The binder covered a patch of helix and loop on the KH type-2 domain of small ribosomal subunit protein uS3 from Thermotoga maritima. There, a glycine-rich loop carrying an arginine and a lysine ran between helical segments that presented a proline and several isoleucines.

Target sequence: IRKIIKNKYYHAGISEIYVERPDAERINITVKTARPGIIIGRKGSEITSLREELERKFNRRVVINIEEIK

Starting antibody Fv: VH: QVQLVESGGGVVRPGRSLRLSCAASGFTFSDHHMNWVRQAPGKGLEWVAYINRPGNKKYYRDSVKGRFTISRDDSKNTLYLQMNSLRTEDTAVYYCARFDDFRGGDPDPEDNRAVWGLGTTVTVSS VL: DIVMTQSPLSLSVTPGEPASISCRSSQSARNQYNITFFDWYLQKPGHSPQLLIYLISDRASGVPDRFSGSGSGTEYTLKISRVEAEDVGVYYCMQEHSDDSTFGQGTKLEIK

Co-folded model of the target and the binder:
Amino acid sequence: IRKIIKNKYYHAGISEIYVERPDAERINITVKTARPGIIIGRKGSEITSLREELERKFNRRVVINIEEIK
Amino acid sequence: QVQLVESGGGVVRPGRSLRLSCAASGFTFSDHHMNWVRQAPGKGLEWVAYINRPGNKKYYRDSVKGRFTISRDDSKNTLYLQMNSLRTEDTAVYYCARFDDFRGGDPDPEDNRAVWGLGTTVTVSS
Amino acid sequence: DIVMTQSPLSLSVTPGEPASISCRSSQSARNQYNITFFDWYLQKPGHSPQLLIYLISDRASGVPDRFSGSGSGTEYTLKISRVEAEDVGVYYCMQEHSDDSTFGQGTKLEIK
């Protein structure tokens, strides 16, 4: 998970990626970034696509939280 | 070369319909969200409609909701705008537009650049 | 509904001199992620619009570094450090919110 996000969004200035598995069916991801707009995209389109890609790859429900640095 | 070409404009009376088409070439059309933007003669730009890349989210400016329908056919690399119940205030040049969308997290490559067509003219008059 | 008000509506500038265009929104347009998508476009005479600045301050590919954007909240500014003849046209701000986008009314830039 961390490698996928880091490789895909290196332009966004990611400092940390936290991954939690609250149960066997869910993954919670927190991404700390200098440029959240790059990860979120217009109308949330990029972050929606990322969530759906990860849900397909890991067969889990995924929640992604974006936190801006500075 | 990346290109968007609009067609289907014309002169019609109020209450009539037109369908605009936008042919995309030089890029993978199915990877991109698409927009229609219009410009009345001597006036500024006005966003009209949006469709996301899967085609399952569509948004419209309030003044065209219920009258206009945006759609896409990715097998034909074509964006459409069905315009029903046309009014004189719909008179404009209509642009097909790809806004920059940061696909893949990279804002700079040619595949993520904003691209606009040259427009097609719609005139609604009695 | 958000209204974008540009000032001035027209500019006449001597080549080599700076220009500044402001855009005021009637309310802050933040999406659900607390991020403002704010762009500047140039429409040269007889051409379709081209993107200059996105995300308030980022220059689009191929845009000279004499163009810069800034702002926050309801006030945004486009600056051209040294106006050139090729900069003639109408400048539009655009603010994006969750299900809509709004352009300003435009600022015409001319050369003296």

All structures and binding outcomes described here were computed, and none was measured in an assay. Binder residues carry H: or L: for the heavy or light chain and are numbered sequentially along each, while target residues have no prefix.

At the start, L:D39 formed a salt bridge with R42, and L:E96 with both R42 and K43. H:Y50 and H:Y59 lay against K43, while L:Y33, L:I35 and H:F102 covered nonpolar helical residues. Each variant was compared with the parent sequence, the best design up to that point, and its substitutions were kept only if it ranked higher.

## Variant 1: H:106 and L:37

The substitutions D to L at position H:106 and F to Y at position L:37 gave a binder predicted to be impaired. The tyrosine kept the ring's packing and added hydrogen bonds to the backbone of G37 and G41. The leucine lost the aspartate's contact with H11 and only grazed K8 and Y10, while H:G105 gained a backbone hydrogen bond with K8. Extra hydrogen bonds thus did not guarantee a better design.

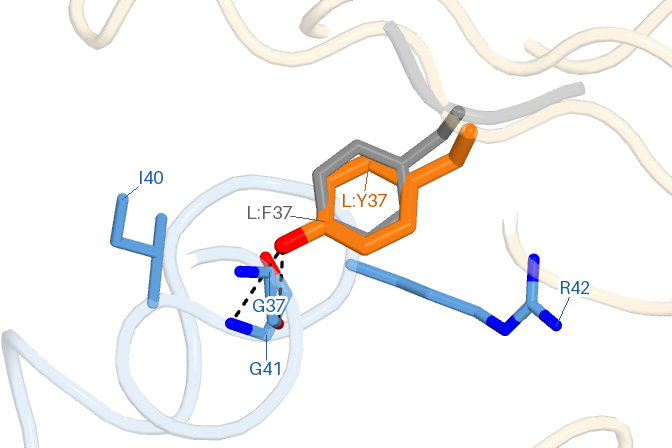
F to Y at position L:37 is shown beside G37, G41 and R42, with the old side chain gray, the new one orange and target residues blue. Dashes in these pictures mark polar contacts in a single prediction; the text follows the consensus of the predictions, so the two can differ.

## Variant 2: H:33 and L:100

Following H to Q at position H:33 and D to S at position L:100, the binder was expected to bind more tightly. Glutamine, whose amide can both donate and accept, preserved the histidine's hydrogen bond to S45 and added one to the R42 backbone. L:S100 made a backbone hydrogen bond to K43, which the aspartate had scarcely reached. Either change could have been responsible, and both entered the parent sequence.

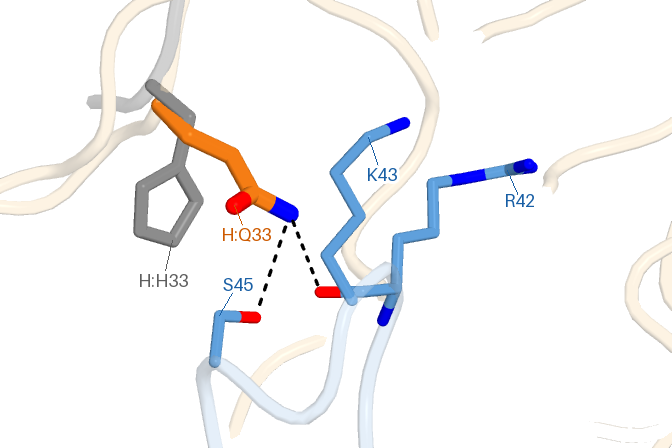
H to Q at position H:33 is shown with R42, K43 and S45.

## Variant 3: L:96

The computed effect of E to W at position L:96 was strongly unfavorable. The glutamate had formed salt bridges with R42 and K43, which a bulky, neutral indole cannot supply. That loss was a likely cause, although the variant could not be placed reliably on the target.

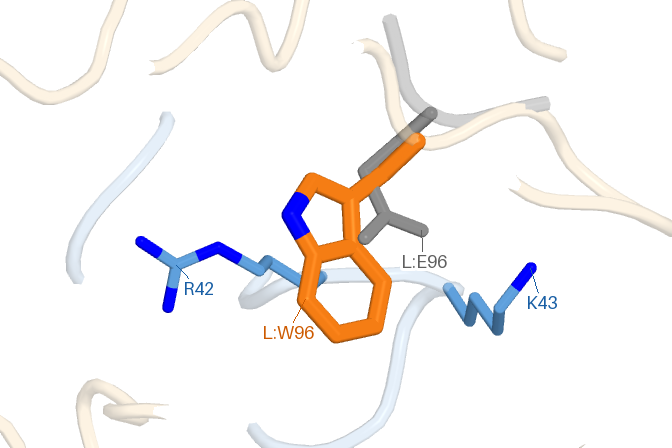
E to W at position L:96 is shown with R42 and K43.

## Variant 4: H:50 and L:33

With Y to F at position H:50 and Y to I at position L:33, predicted binding was greatly weakened relative to the parent sequence. H:Y50 had rested against K43, and L:Y33 against I40 and I47. The new binding arrangement was uncertain, and the cost of losing a hydroxyl at one site could not be separated from that of losing a ring at the other.

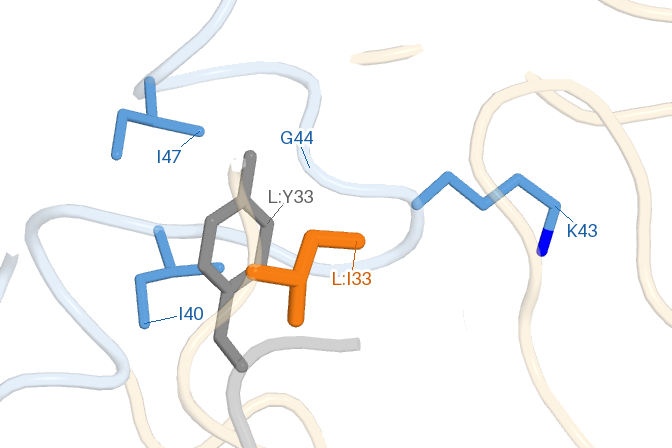
Y to I at position L:33 is shown with I40, G44 and I47.

## Variant 5: H:102 and L:101

Together, F to T at position H:102 and S to K at position L:101 severely hindered modelled binding, and no dependable complex emerged. Threonine may have been too small to cover I38 as phenylalanine had. Lysine, meanwhile, replaced a hydrogen-bond partner of K43 with a potentially repulsive charge.

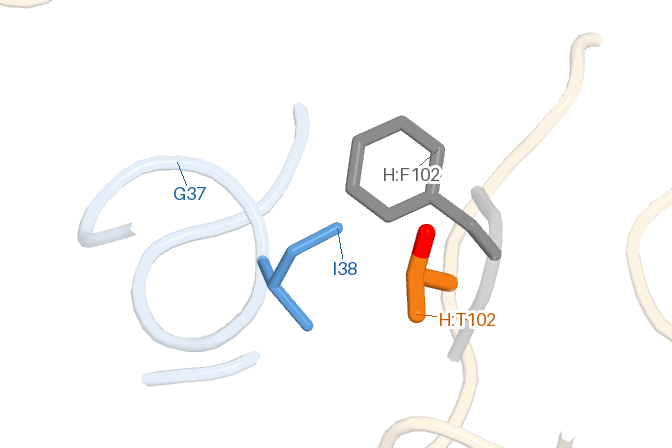
F to T at position H:102 is shown with G37 and I38.

## Variant 6: H:50 and L:98

The variant with Y to R at position H:50 and S to Y at position L:98 was predicted to be a much poorer binder. H:Y50 had packed against K43, and L:S98 had lightly brushed it. Charge repulsion from the arginine or crowding by the tyrosine was plausible, but the structure was too uncertain to show either.

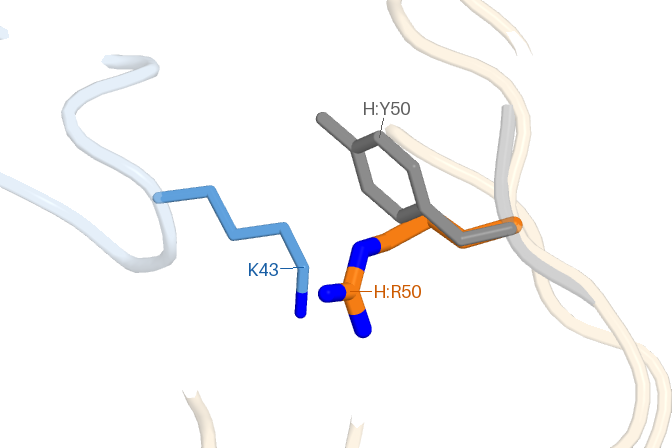
Y to R at position H:50 is shown near K43, with the variant superimposed on the parent's pose.

## Variant 7: H:102 and L:96

After F to Y at position H:102 and E to Q at position L:96, the binder was expected to hold the target less tightly. The tyrosine kept contact with I38 and also reached G41 and R42. Glutamine, however, offered a hydrogen bond to R42 in place of the salt bridges, and K43 lost its contacts with H:Y59 and L:S101. The missing charge probably outweighed the added packing, though neither substitution was tested alone.

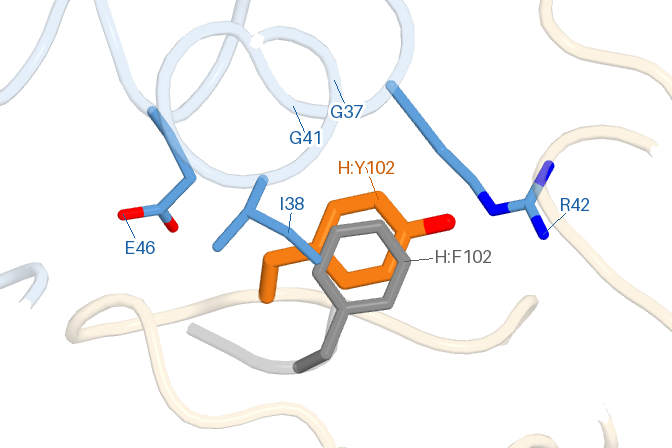
F to Y at position H:102 is shown with I38, G41 and R42.

## Variant 8: H:103 and L:100

The predicted effect of R to I at position H:103 with S to L at position L:100 was essentially null. Both arginine and isoleucine made only marginal contact with E46. The leucine gave up the backbone hydrogen bond to K43, perhaps offset by a new hydrogen bond from H:R53 to S45.

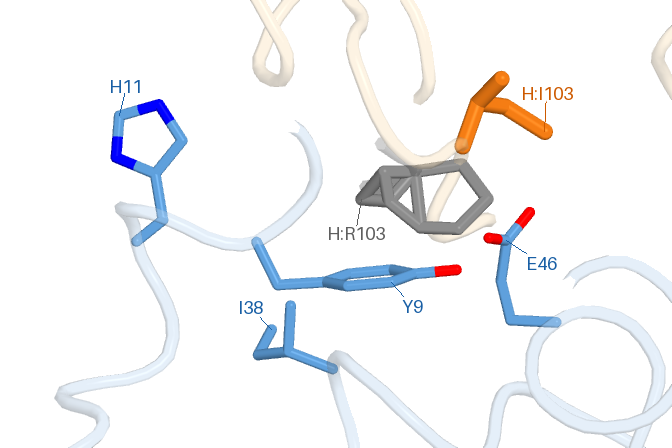
R to I at position H:103 is shown with H11, I38 and E46.

## Variant 9: L:101

With S to R at position L:101, computed binding fell far below that of the parent sequence. Serine had hydrogen-bonded to K43, whereas arginine pressed a like charge against it. K43 also lost its salt bridge with L:E96 and its packing with H:Y59, and R42 lost contact with H:F99. Repulsion at one site appeared to disturb the surrounding network.

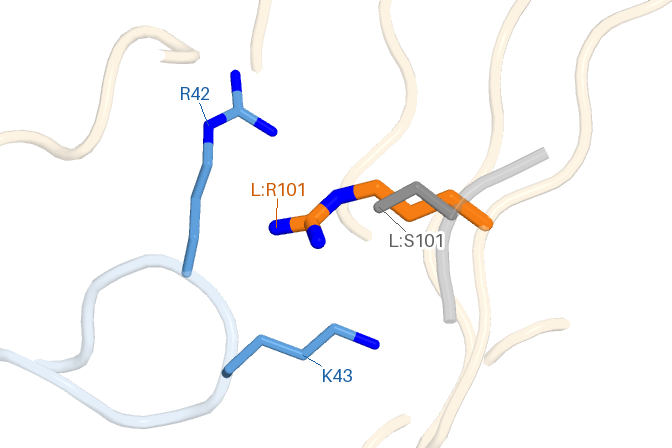
S to R at position L:101 is shown with R42 and K43.

## Variant 10: H:100

Changing D to Y at position H:100 was about neutral for predicted binding. Both residues hydrogen-bonded to R42 through their backbone, which may explain why so different a side chain was tolerated.

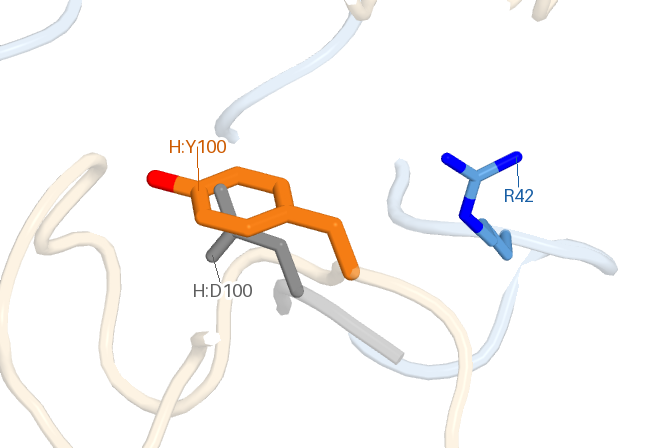
D to Y at position H:100 is shown with R42.

## Variant 11: L:58

The substitution D to S at position L:58 gave a binder modelled as roughly equivalent. A salt bridge with R35 became a hydrogen bond, suggesting that a neutral polar partner was enough for this arginine.

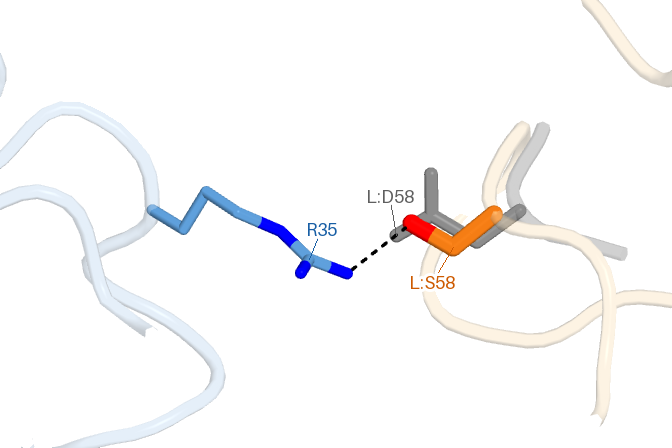
D to S at position L:58 is shown with R35.

## Variant 12: H:99 and H:114

Following F to L at position H:99 and A to E at position H:114, weaker binding was expected. Leucine hardly reached R42, against which phenylalanine had packed. Hydrogen bonds from H:Q33 to S45, H:D100 to R42 and L:S101 to K43 also disappeared. Neither residue at H:114 made steady contact with the target, so any effect there was presumably indirect.

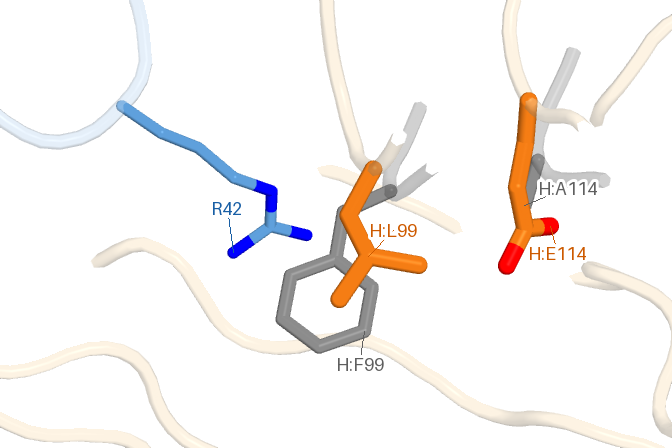
F to L at position H:99 and A to E at position H:114 are shown with R42.

## Variant 13: H:33 and L:39

The modelled effect of Q to W at position H:33 with D to Q at position L:39 was highly unfavorable. H:Q33 had hydrogen-bonded to S45 and the R42 backbone, and L:D39 had paired with the charge of R42. Altering both partners probably left that arginine poorly accommodated, although the new contacts could not be established.

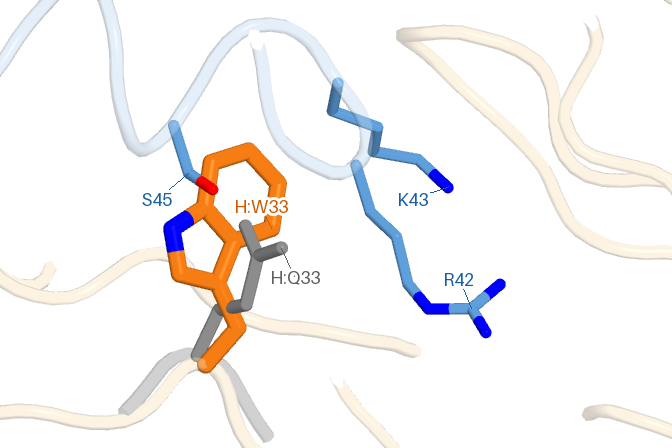
Q to W at position H:33 is shown with R42, K43 and S45, with the variant overlaid on the parent's pose.

## Variant 14: H:100

With D to K at position H:100, predicted binding improved relative to the parent sequence. The backbone hydrogen bond to R42 persisted, and H:D106 gained a hydrogen bond to H11. Since tyrosine had made little difference here, removing the acid seemed insufficient by itself. Lysine may have influenced the surrounding loop, but its own contacts did not explain the gain. It was carried forward.

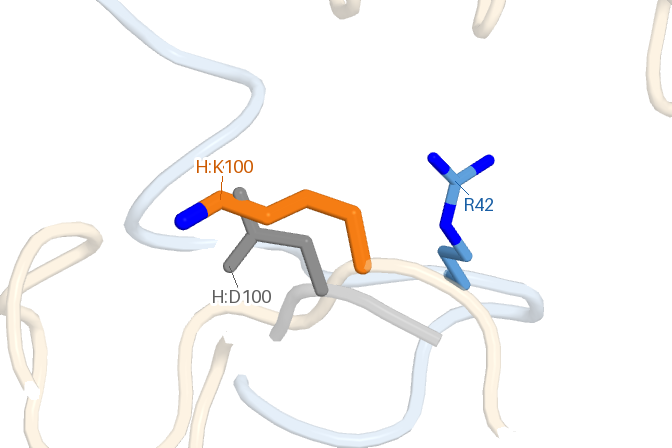
D to K at position H:100 is shown with R42.

## Variant 15: H:99 and L:100

Combining F to L at position H:99 with S to K at position L:100 left computed binding about unchanged. This time leucine maintained the packing against R42, and lysine retained the backbone hydrogen bond to K43. The result cast suspicion on H:E114 in variant 12, although both the parent sequence and the accompanying substitution differed.

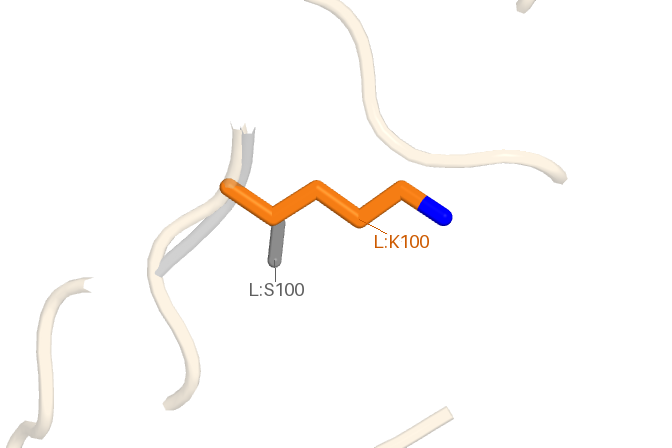
S to K at position L:100 is shown, with no target residue near enough to be drawn.

## Variant 16: H:103 and L:35

The substitutions R to K at position H:103 and I to F at position L:35 produced a binder predicted to be improved. The broader phenylalanine covered G37 as well as P36 and I40. The lysine only skimmed E46, losing the packing and backbone hydrogen bond that arginine made in this parent. R42 gained contact with H:D101 and lost it with H:F99. The ring was a plausible but untested source of the gain, and both substitutions were kept.

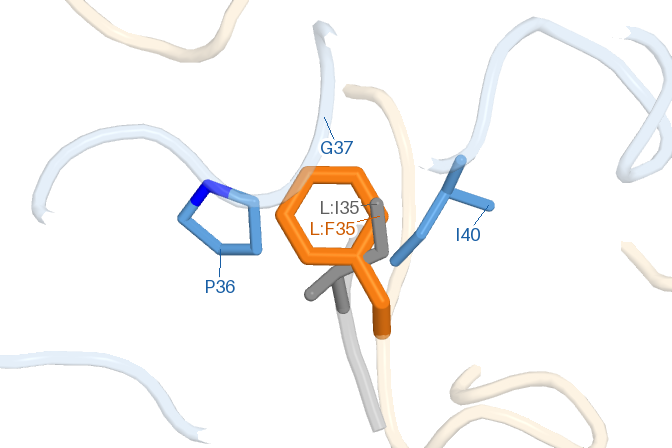
I to F at position L:35 is shown with P36, G37 and I40.

## Variant 17: L:96

In the updated parent sequence, E to W at position L:96 again had a strongly unfavorable predicted effect. Tryptophan still lay against R42 and K43, but lacked the glutamate's salt bridge to R42 and hydrogen bond to the K43 backbone. H:Y59 also lost contact with K43. Packing apparently could not replace those polar interactions.

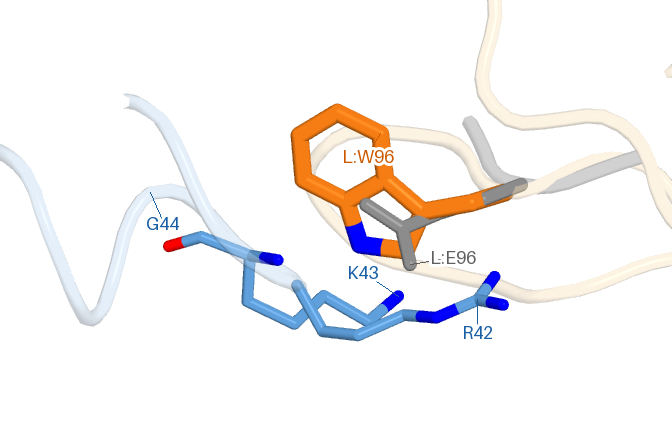
E to W at position L:96 is shown with R42, K43 and G44.

## The final design and the target's preferences

Variant 16 was the best overall. It ranked far above the start, and its interface was predicted with moderate confidence. It carried H to Q at position H:33, D to K at position H:100, R to K at position H:103, I to F at position L:35 and D to S at position L:100.

Final sequence: VH: QVQLVESGGGVVRPGRSLRLSCAASGFTFSDHQMNWVRQAPGKGLEWVAYINRPGNKKYYRDSVKGRFTISRDDSKNTLYLQMNSLRTEDTAVYYCARFKDFKGGDPDPEDNRAVWGLGTTVTVSS VL: DIVMTQSPLSLSVTPGEPASISCRSSQSARNQYNFTFFDWYLQKPGHSPQLLIYLISDRASGVPDRFSGSGSGTEYTLKISRVEAEDVGVYYCMQEHSDSSTFGQGTKLEIK

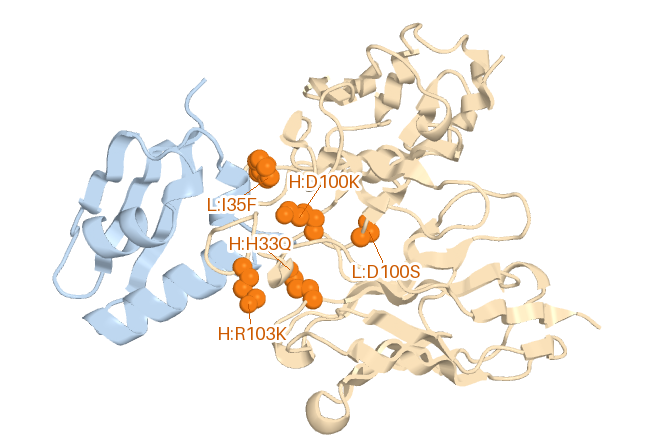
The final complex is shown with the target pale blue, the binder pale orange and side chains that differ from the start as orange spheres.

The predictions favored an acidic and polar site around R42 and K43. Glutamate at L:96 had the clearest support. Paired substitutions also pointed to aspartate at L:39, glutamine at H:33 and tyrosine at H:50, and a small polar residue suited L:101. Over the nonpolar helical surface, the favored designs had aromatic rings at L:33, L:35 and H:102, though none was tested alone. Lysine was preferred at H:100, while L:58, L:100 and H:103 appeared more permissive.

Above all, the predictions argued against replacing the acid at L:96 with a neutral or bulky side chain, and against placing a positive side chain at L:101, beside K43.